# Designing a minibinder for a BspA family surface protein

The target is the BspA family leucine-rich repeat surface protein of Mycoplasma struthionis.

Target sequence: MYQTGRNFAGMFLGSDFNKPIAKWNMTKAKNLSYMFGTVYHEMWSAFNQDISKWNVSNVENFAGMFSGTKFNQDISGWDVSSGKNFSYMFANGYFFNKNLNNWNVSNGKDFSNMFYETFGFDPQSTENWRVKPEANIDSMFSERQGNNYPNWYKKRGSN

Starting binder: MKLEKIKELLDKYPPEQVEQLLEGLESAVKNLGLSPEEAFALLAKAFGFKPEDGIDKEDVIEFFRENKDKYGEKAAKIVEKVFR

The predicted pose of the binder on its target:
């Protein structure tokens, strides 16, 4: 709704926040890093509100936004094309399982750990992504899912 | 009572969020080939089941069977599938 309109970084970090916020106006938001995440690897934040209708088209920083949460809402319709930093966005979000193949991530610079230990997530749900050759993709998926990596990721990790 | 404890722990979530979490668990079981015991350990951690509560896989299966009116048929089918 209102806040500064641009920067929501860490707003609910480390809290068990899970109240409806679908009606918030996010049109001016630039930074959502660690908005709902947790700093404690042994616990999951309860956050799982339906924010699929948020306008995130101006957001540049998604780092850790849902890290360590129970989040599993269908945000495949988000326009993430302004996104530059996706590092840790879903890390340790064991239950997130939505298909993200329609996301345009072509401006992404950092995908490190984006789906690290996101075990419900199918890495093939990114098979259509066009990731810059210079982007950081270190540990983007867990080694445990190595037989299910998308082809574009395999090409960078082999040889 | 075990079923009353499960109800207590799950009542803090809207039923649709419980179903969404179970869908994610089903995906993790499929993606990693988790055993029923591993699947239960994840669910227990997510819902806060503690060892002293004495809740096991069969208690969870029974709970969702008896509470289909609140959580739906799909939740019951998922727990039967992943805990078998």
């Amino acid at each position: 709704m209102y806040q500064t309109g641009r920067n929501f970084a860490g707003m609910f970090l480390g809290s068990d926040f899970n109240k409806p916020i679908a009606k918030w106006n996010m049109t001016k938001a630039k930074n959502l890093s660690y908005m709902f995440g947790t700093v404690y690897h042994e616990m999951w934040s309860a956050f799982n509100q339906d924010i699929s209708k948020w306008n995130v088209s101006n957001v540049e920083n998604f780092a850790g936004m849902f890290s360590g949460t129970k989040f599993n809402q269908d945000i495949s319709g988000w326009d993430v094309s302004s996104g530059k930093n996706f590092s840790y966005m879903f890390a340790n979000g064991y239950f997130f399982n939505k298909n993200l193949n329609n996301w345009n991530v072509s401006n992404g610079k950092d995908f490190s750990n984006m789906f690290y230990e996101t075990f419900g997530f199918d890495p093939q749900s990114t098979e259509n992504w066009r990731v810059k050759p210079e982007a950081n993709i270190d540990s983007m998926f867990s080694e445990r899912q190595g037989n299910n990596y998308p082809n574009w990721y395999k090409k960078r990790g082999s040889n | 009572m075990k079923l009353e404890k499960i109800k207590e722990l799950l009542d803090k979530y809207p039923p649709e969020q419980v179903e969404q979490l179970l869908e994610g668990l089903e995906s993790a079981v499929k993606n990693l080939g988790l055993s029923p015991e591993e699947a239960f350990a994840l669910l227990a951690k997510a819902f806060g089941f503690k060892p002293e509560d004495g809740i096991d896989k069969e208690d969870v299966i029974e709970f969702f069977r008896e509470n289909k009116d609140k959580y739906g048929e799909k939740a019951a089918k998922i727990v039967e599938k992943v805990f078998r």

All structures and outcomes here are predictions from a computer model, and real binding may differ.

## Gln20Arg + Ala28Tyr

Problem: In helix 2 of the starting binder, our template, Gln20 hydrogen-bonds to target Asn48, Asn72 and Gln73, while Ala28 rests on target Phe119. What do these replacements do?

Solution: Predicted affinity falls, and the mutant has no reliable pose. Tyrosine may crowd the interface, or arginine may disrupt the hydrogen bonds.

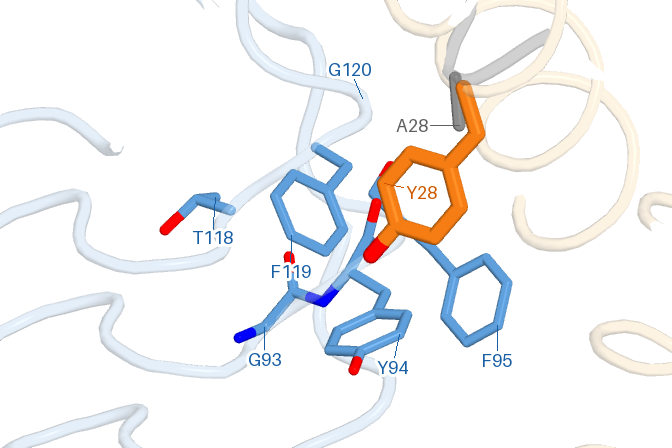
Ala28Tyr overlaid on the template's pose near target Tyr94, Phe95 and Phe119, with the old side chain gray, the new orange and the target blue. Here and below, any dashes link polar atoms that lie close in one sampled model; the text counts only contacts that most of the models share.

## Leu34Lys + Ala46Tyr

Problem: Binder loop residue Leu34 grazes target Arg144. Ala46, in helix 3, touches target Trp44 and Phe95, and its backbone hydrogen-bonds to target Lys70. How does this mutant fare?

Solution: It is a poorer predicted binder, with uncertain placement. Lysine could repel the arginine, and tyrosine may overfill alanine's space.

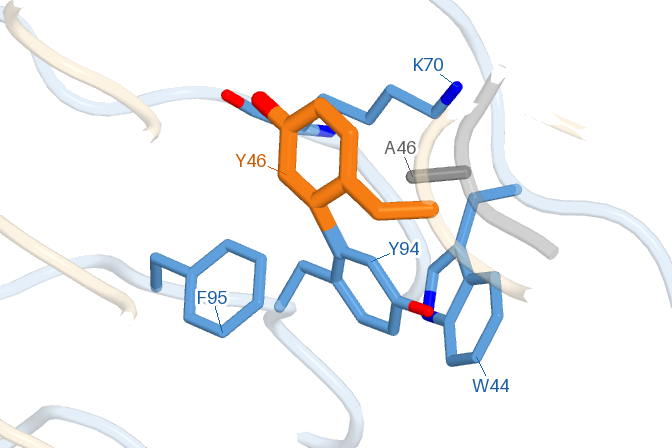
Ala46Tyr beside target Trp44, Lys70, Tyr94 and Phe95.

## Leu21Met + Lys45Arg

Problem: Binder Leu21, in helix 2, lies against target Lys70 and Phe95. Lys45, in helix 3, meets target Glu42 and Trp44. What follows from these conservative replacements?

Solution: They are predicted to weaken binding, and no dependable pose emerges. Hydrophobicity and charge are preserved, so side-chain shape may matter.

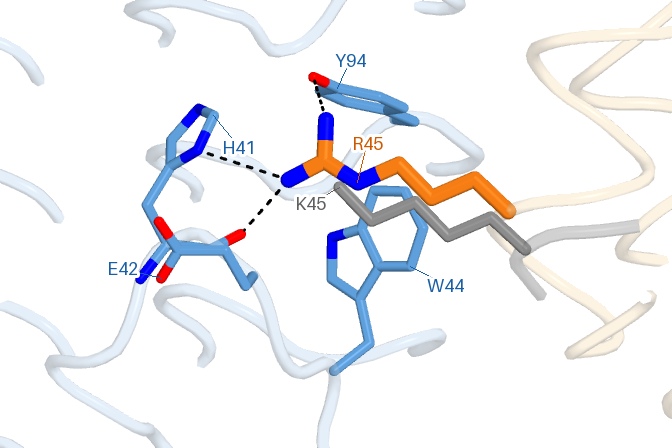
Lys45Arg near target His41, Glu42, Trp44 and Tyr94.

## Tyr13Trp + Ala46Tyr

Problem: Binder loop residue Tyr13 hydrogen-bonds to target Lys70, as does the backbone of Ala46, which sits against target Trp44 and Phe95. What if both grow?

Solution: The pair is predicted to be harmful, leaving the pose unresolved. Tryptophan lacks tyrosine's hydroxyl. Both mutants with Tyr46 also suggest crowding there, though neither isolates it.

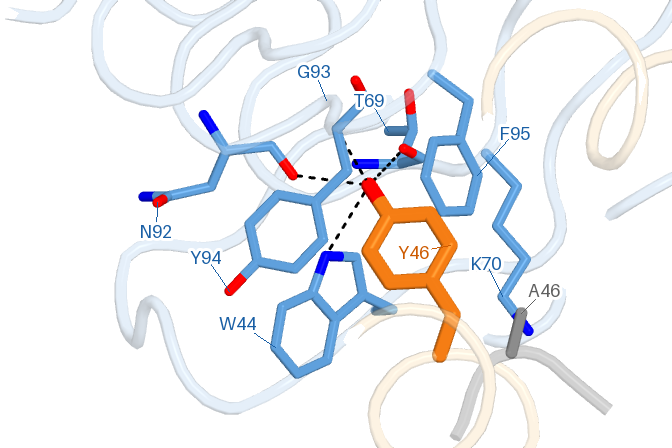
Ala46Tyr among target Trp44, Lys70, Tyr94 and Phe95.

## Ala28Phe + Leu42Phe

Problem: Binder Ala28 contacts target Phe119, and Leu42, in helix 3, contacts target Tyr94. How do two added rings affect binding?

Solution: Predicted affinity falls, with no trustworthy pose. Aromatic rings can stack, but these may lack the room.

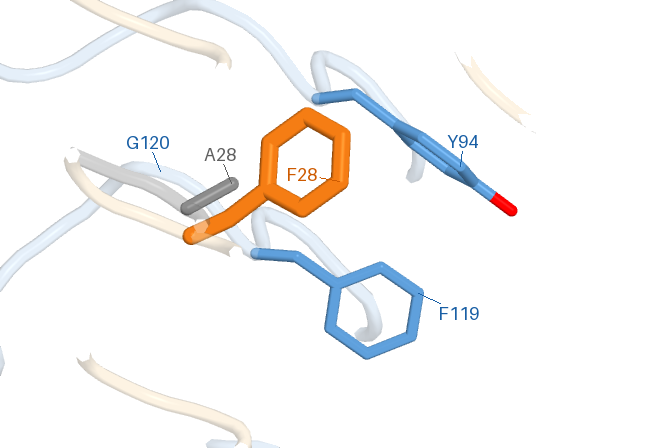
Ala28Phe near target Tyr94, Phe119 and Gly120.

## Tyr13Leu + Asn31Asp

Problem: Binder Tyr13 hydrogen-bonds to target Lys70, and Asn31, in helix 2, to the backbone of target Phe119 and Gly120. What is the effect of replacing both?

Solution: Binding is predicted to weaken, and the placement is unclear. Leucine's side chain cannot hydrogen-bond, and aspartate cannot donate to backbone carbonyls, so either loss could be responsible.

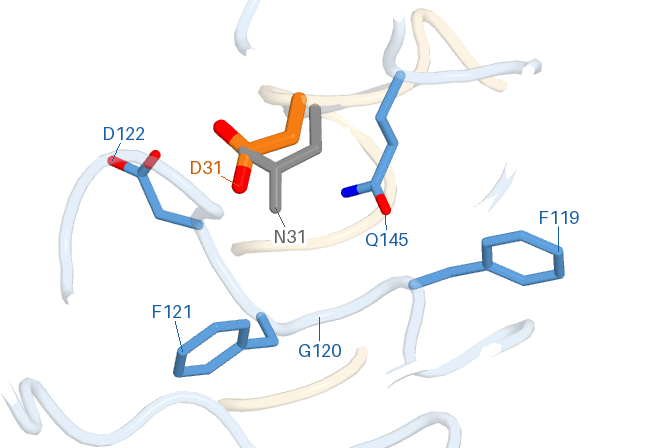
Asn31Asp overlaid on the template's pose near target Phe119, Gly120 and Asp122.

## Leu9Tyr + Ala28Val

Problem: Binder Leu9, in helix 1, has no lasting target contact, while Ala28 touches target Phe119. What happens when both are enlarged?

Solution: Predicted affinity rises sharply, and this mutant becomes the template. Val28 still meets target Phe119, and Tyr9 makes no lasting contact. Valine plausibly fills a gap too small for a ring, although Tyr9 could contribute through the binder's fold.

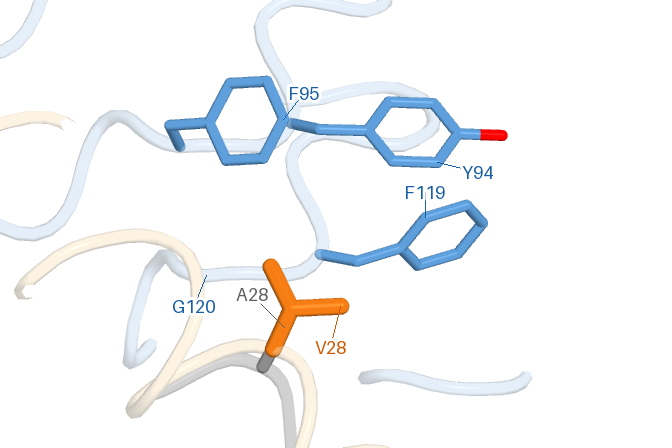
Ala28Val beside target Tyr94, Phe95, Phe119 and Gly120.

## Leu25Tyr + Val28Ala

Problem: In helix 2, binder Leu25 brushes target Phe95 and Val28 rests on target Phe119. What comes of enlarging one and shrinking the other?

Solution: The mutant is a much poorer predicted binder. Tyr25 presses on target Phe95 and Ala28 still reaches target Phe119, but binder Ser27, Asn31 and Leu42 lose contacts with target Asn97, Gly120 and Phe95, respectively. Tyrosine may displace its neighbors, or alanine may leave a gap.

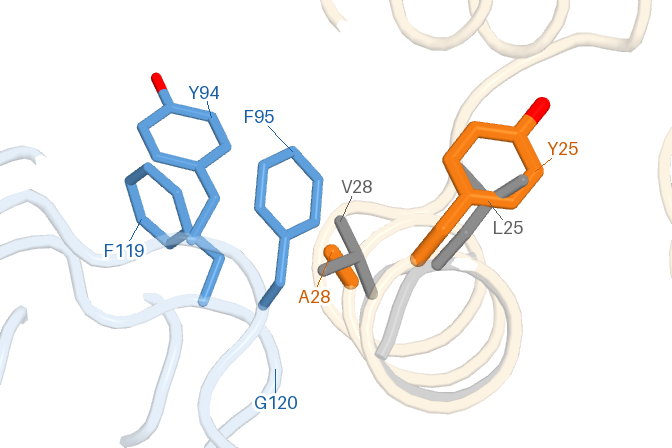
Val28Ala and Leu25Tyr near target Tyr94, Phe95, Phe119 and Gly120.

## Glu4Lys + Asp11Ser

Problem: Neither of these acidic residues in binder helix 1 has a persistent target contact. Does replacing them matter?

Solution: The pair is predicted to be harmless but no help, so the template stays. Neither new residue engages the target, and binder Ser27's lost packing against target Asn97 apparently costs little.

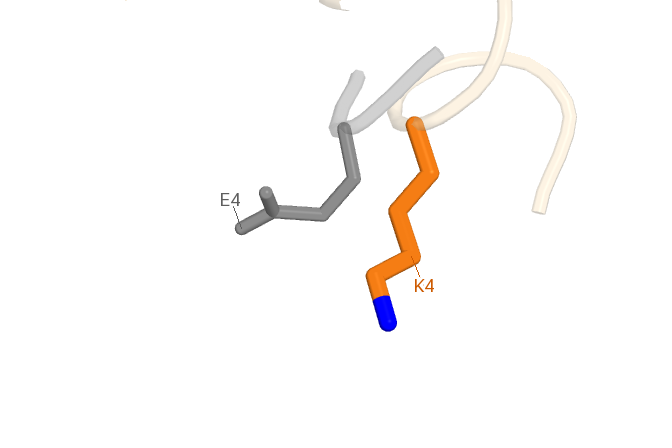
Glu4Lys, with no target residue close enough to show.

## Tyr13Met + Asn31Ile

Problem: Binder Tyr13 hydrogen-bonds to target Lys70, and Asn31 to the backbone of target Phe119 and Gly120. How do hydrophobic replacements perform?

Solution: Predicted affinity falls steeply, and no convincing pose remains. Losing both polar anchors is the likely cause, though their shares cannot be separated.

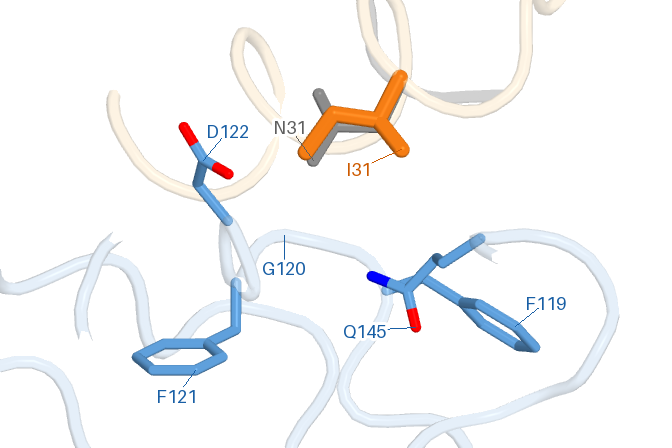
Asn31Ile near target Phe119, Gly120, Phe121 and Asp122.

## Arg65Glu + Phe83Leu

Problem: Binder Arg65, in helix 4, and Phe83, in helix 5, lack steady contact with the target. What do a charge reversal and a smaller side chain bring?

Solution: Predicted affinity is essentially unchanged, and the template is kept. Both positions stay off the interface. Binder Leu25 and Val28 gain contacts with target Phe95 and Tyr94, respectively, without evident benefit.

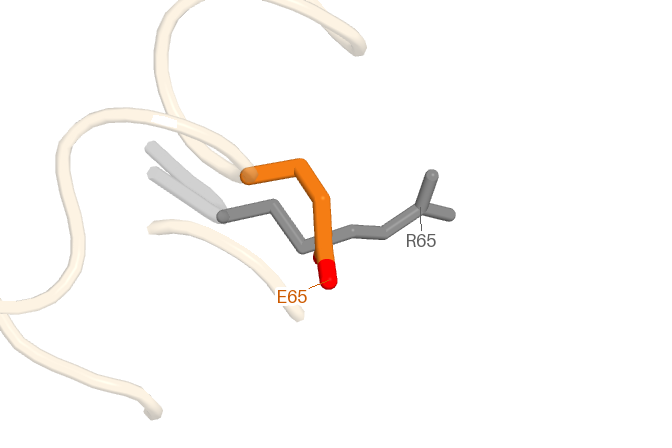
Arg65Glu, with no target residue within drawing distance.

## Ile6Phe + Val28Thr

Problem: Binder Ile6, in helix 1, has no stable target contact, whereas Val28 lies against target Phe119. What is expected of this mutant?

Solution: It is predicted to weaken binding greatly, and its pose is uncertain. Threonine resembles valine in shape but brings a hydroxyl to a hydrophobic contact. Phe6 might also disturb the fold.

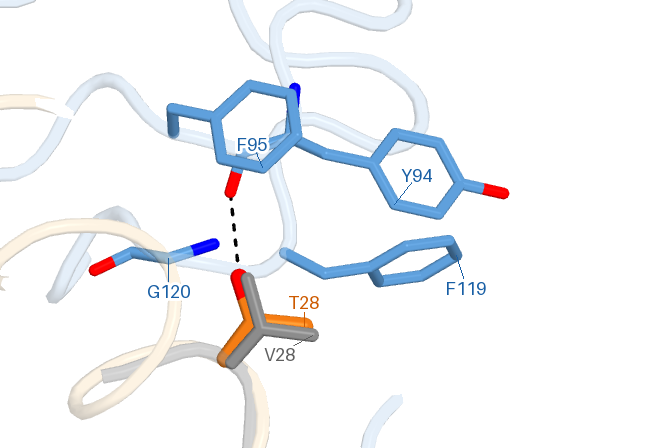
Val28Thr near target Tyr94, Phe95, Phe119 and Gly120.

## Glu19Lys + Glu37Lys

Problem: These binder glutamates, in helices 2 and 3, make no sustained target contact. What does reversing both charges do?

Solution: The change is predicted to be helpful, and the mutant becomes the template. Neither lysine holds a target contact. Binder Gln20 trades hydrogen bonds with target Asn48 and Gln73 for one with target Lys98. Binder Leu25 and Val28 gain target Phe95 and Tyr94, but did so earlier without benefit. The contacts leave the gain unexplained, though longer-range electrostatics may contribute.

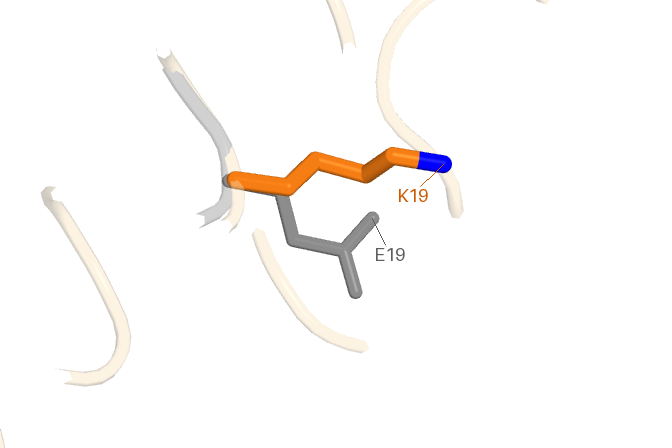
Glu19Lys, with no target residue near enough to appear.

## Leu32Lys + Leu42Val

Problem: Binder Leu32, in helix 2, touches target Phe119 and Arg144, while Leu42 now meets target Trp44, Tyr94 and Phe95. How do these replacements compare?

Solution: The mutant is a far poorer predicted binder. Lys32 keeps target Phe119 but loses Arg144, perhaps through repulsion. Val42 retains all three partners, though possibly less snugly. Binder Leu25 loses target Phe95, and binder Gln20 reverts to its earlier partners.

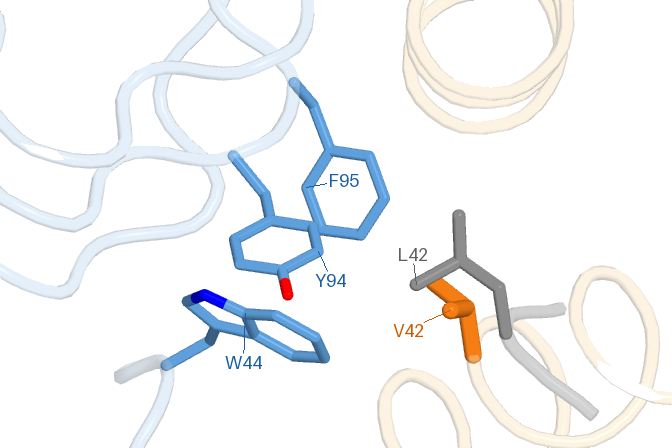
Leu42Val beside target Trp44, Tyr94 and Phe95.

## Gln17Phe + Leu32Pro

Problem: In helix 2, binder Gln17 hydrogen-bonds to target Asn18 and the backbone of target Asn48, while Leu32 contacts target Phe119 and Arg144. What results from replacing both?

Solution: The pair is predicted to be very harmful, and no reliable pose is found. Phenylalanine cannot make glutamine's hydrogen bonds, and proline may distort the helix.

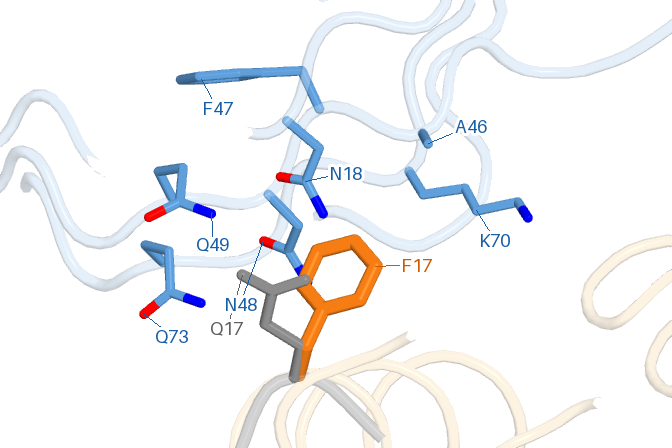
Gln17Phe overlaid on the template's pose near target Asn18, Asn48, Lys70 and Gln73.

## The final design and what the target wants

The best design carries Leu9Tyr + Glu19Lys + Ala28Val + Glu37Lys. It is a far better predicted binder than the start, with a confidently modelled interface.

Final binder: MKLEKIKEYLDKYPPEQVKQLLEGLESVVKNLGLSPKEAFALLAKAFGFKPEDGIDKEDVIEFFRENKDKYGEKAAKIVEKVFR

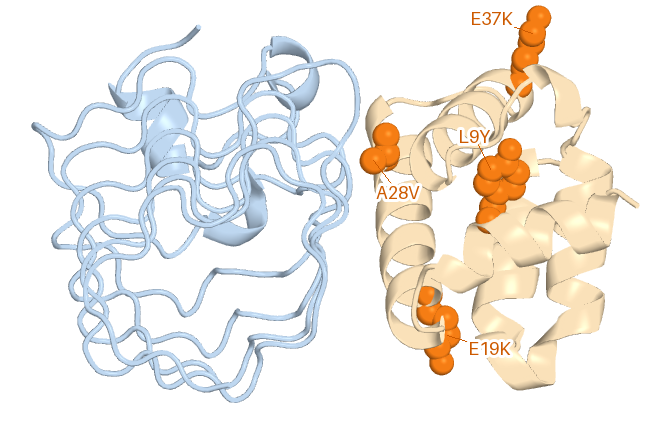
The final complex, with the target pale blue, the binder pale orange and the side chains changed from the start as orange spheres.

The predictions favor modestly sized hydrophobic side chains against the target's aromatic patch of Trp44, Tyr94, Phe95 and Phe119. On the binder, these are leucines at 21, 25, 32 and 42, valine at 28 and alanine at 46, with Lys45 also lying against target Trp44.

Around this patch, they favor keeping hydrogen-bonding residues: binder Tyr13 for target Lys70, Gln17 for target Asn18 and Asn48, Gln20 for target Asn72 and Lys98, Glu23 and Ser27 for target Asn97, and Asn31 for the backbone of target Phe119 and Gly120. Away from the interface, the lysine pair at binder positions 19 and 37 is also favored.

The predictions argue against aromatic rings at binder positions 25, 28, 42 and 46, a hydroxyl at 28, lysine or proline at 32, and loss of the polar anchors. Because every mutant pairs two replacements, each preference for a single position remains an inference.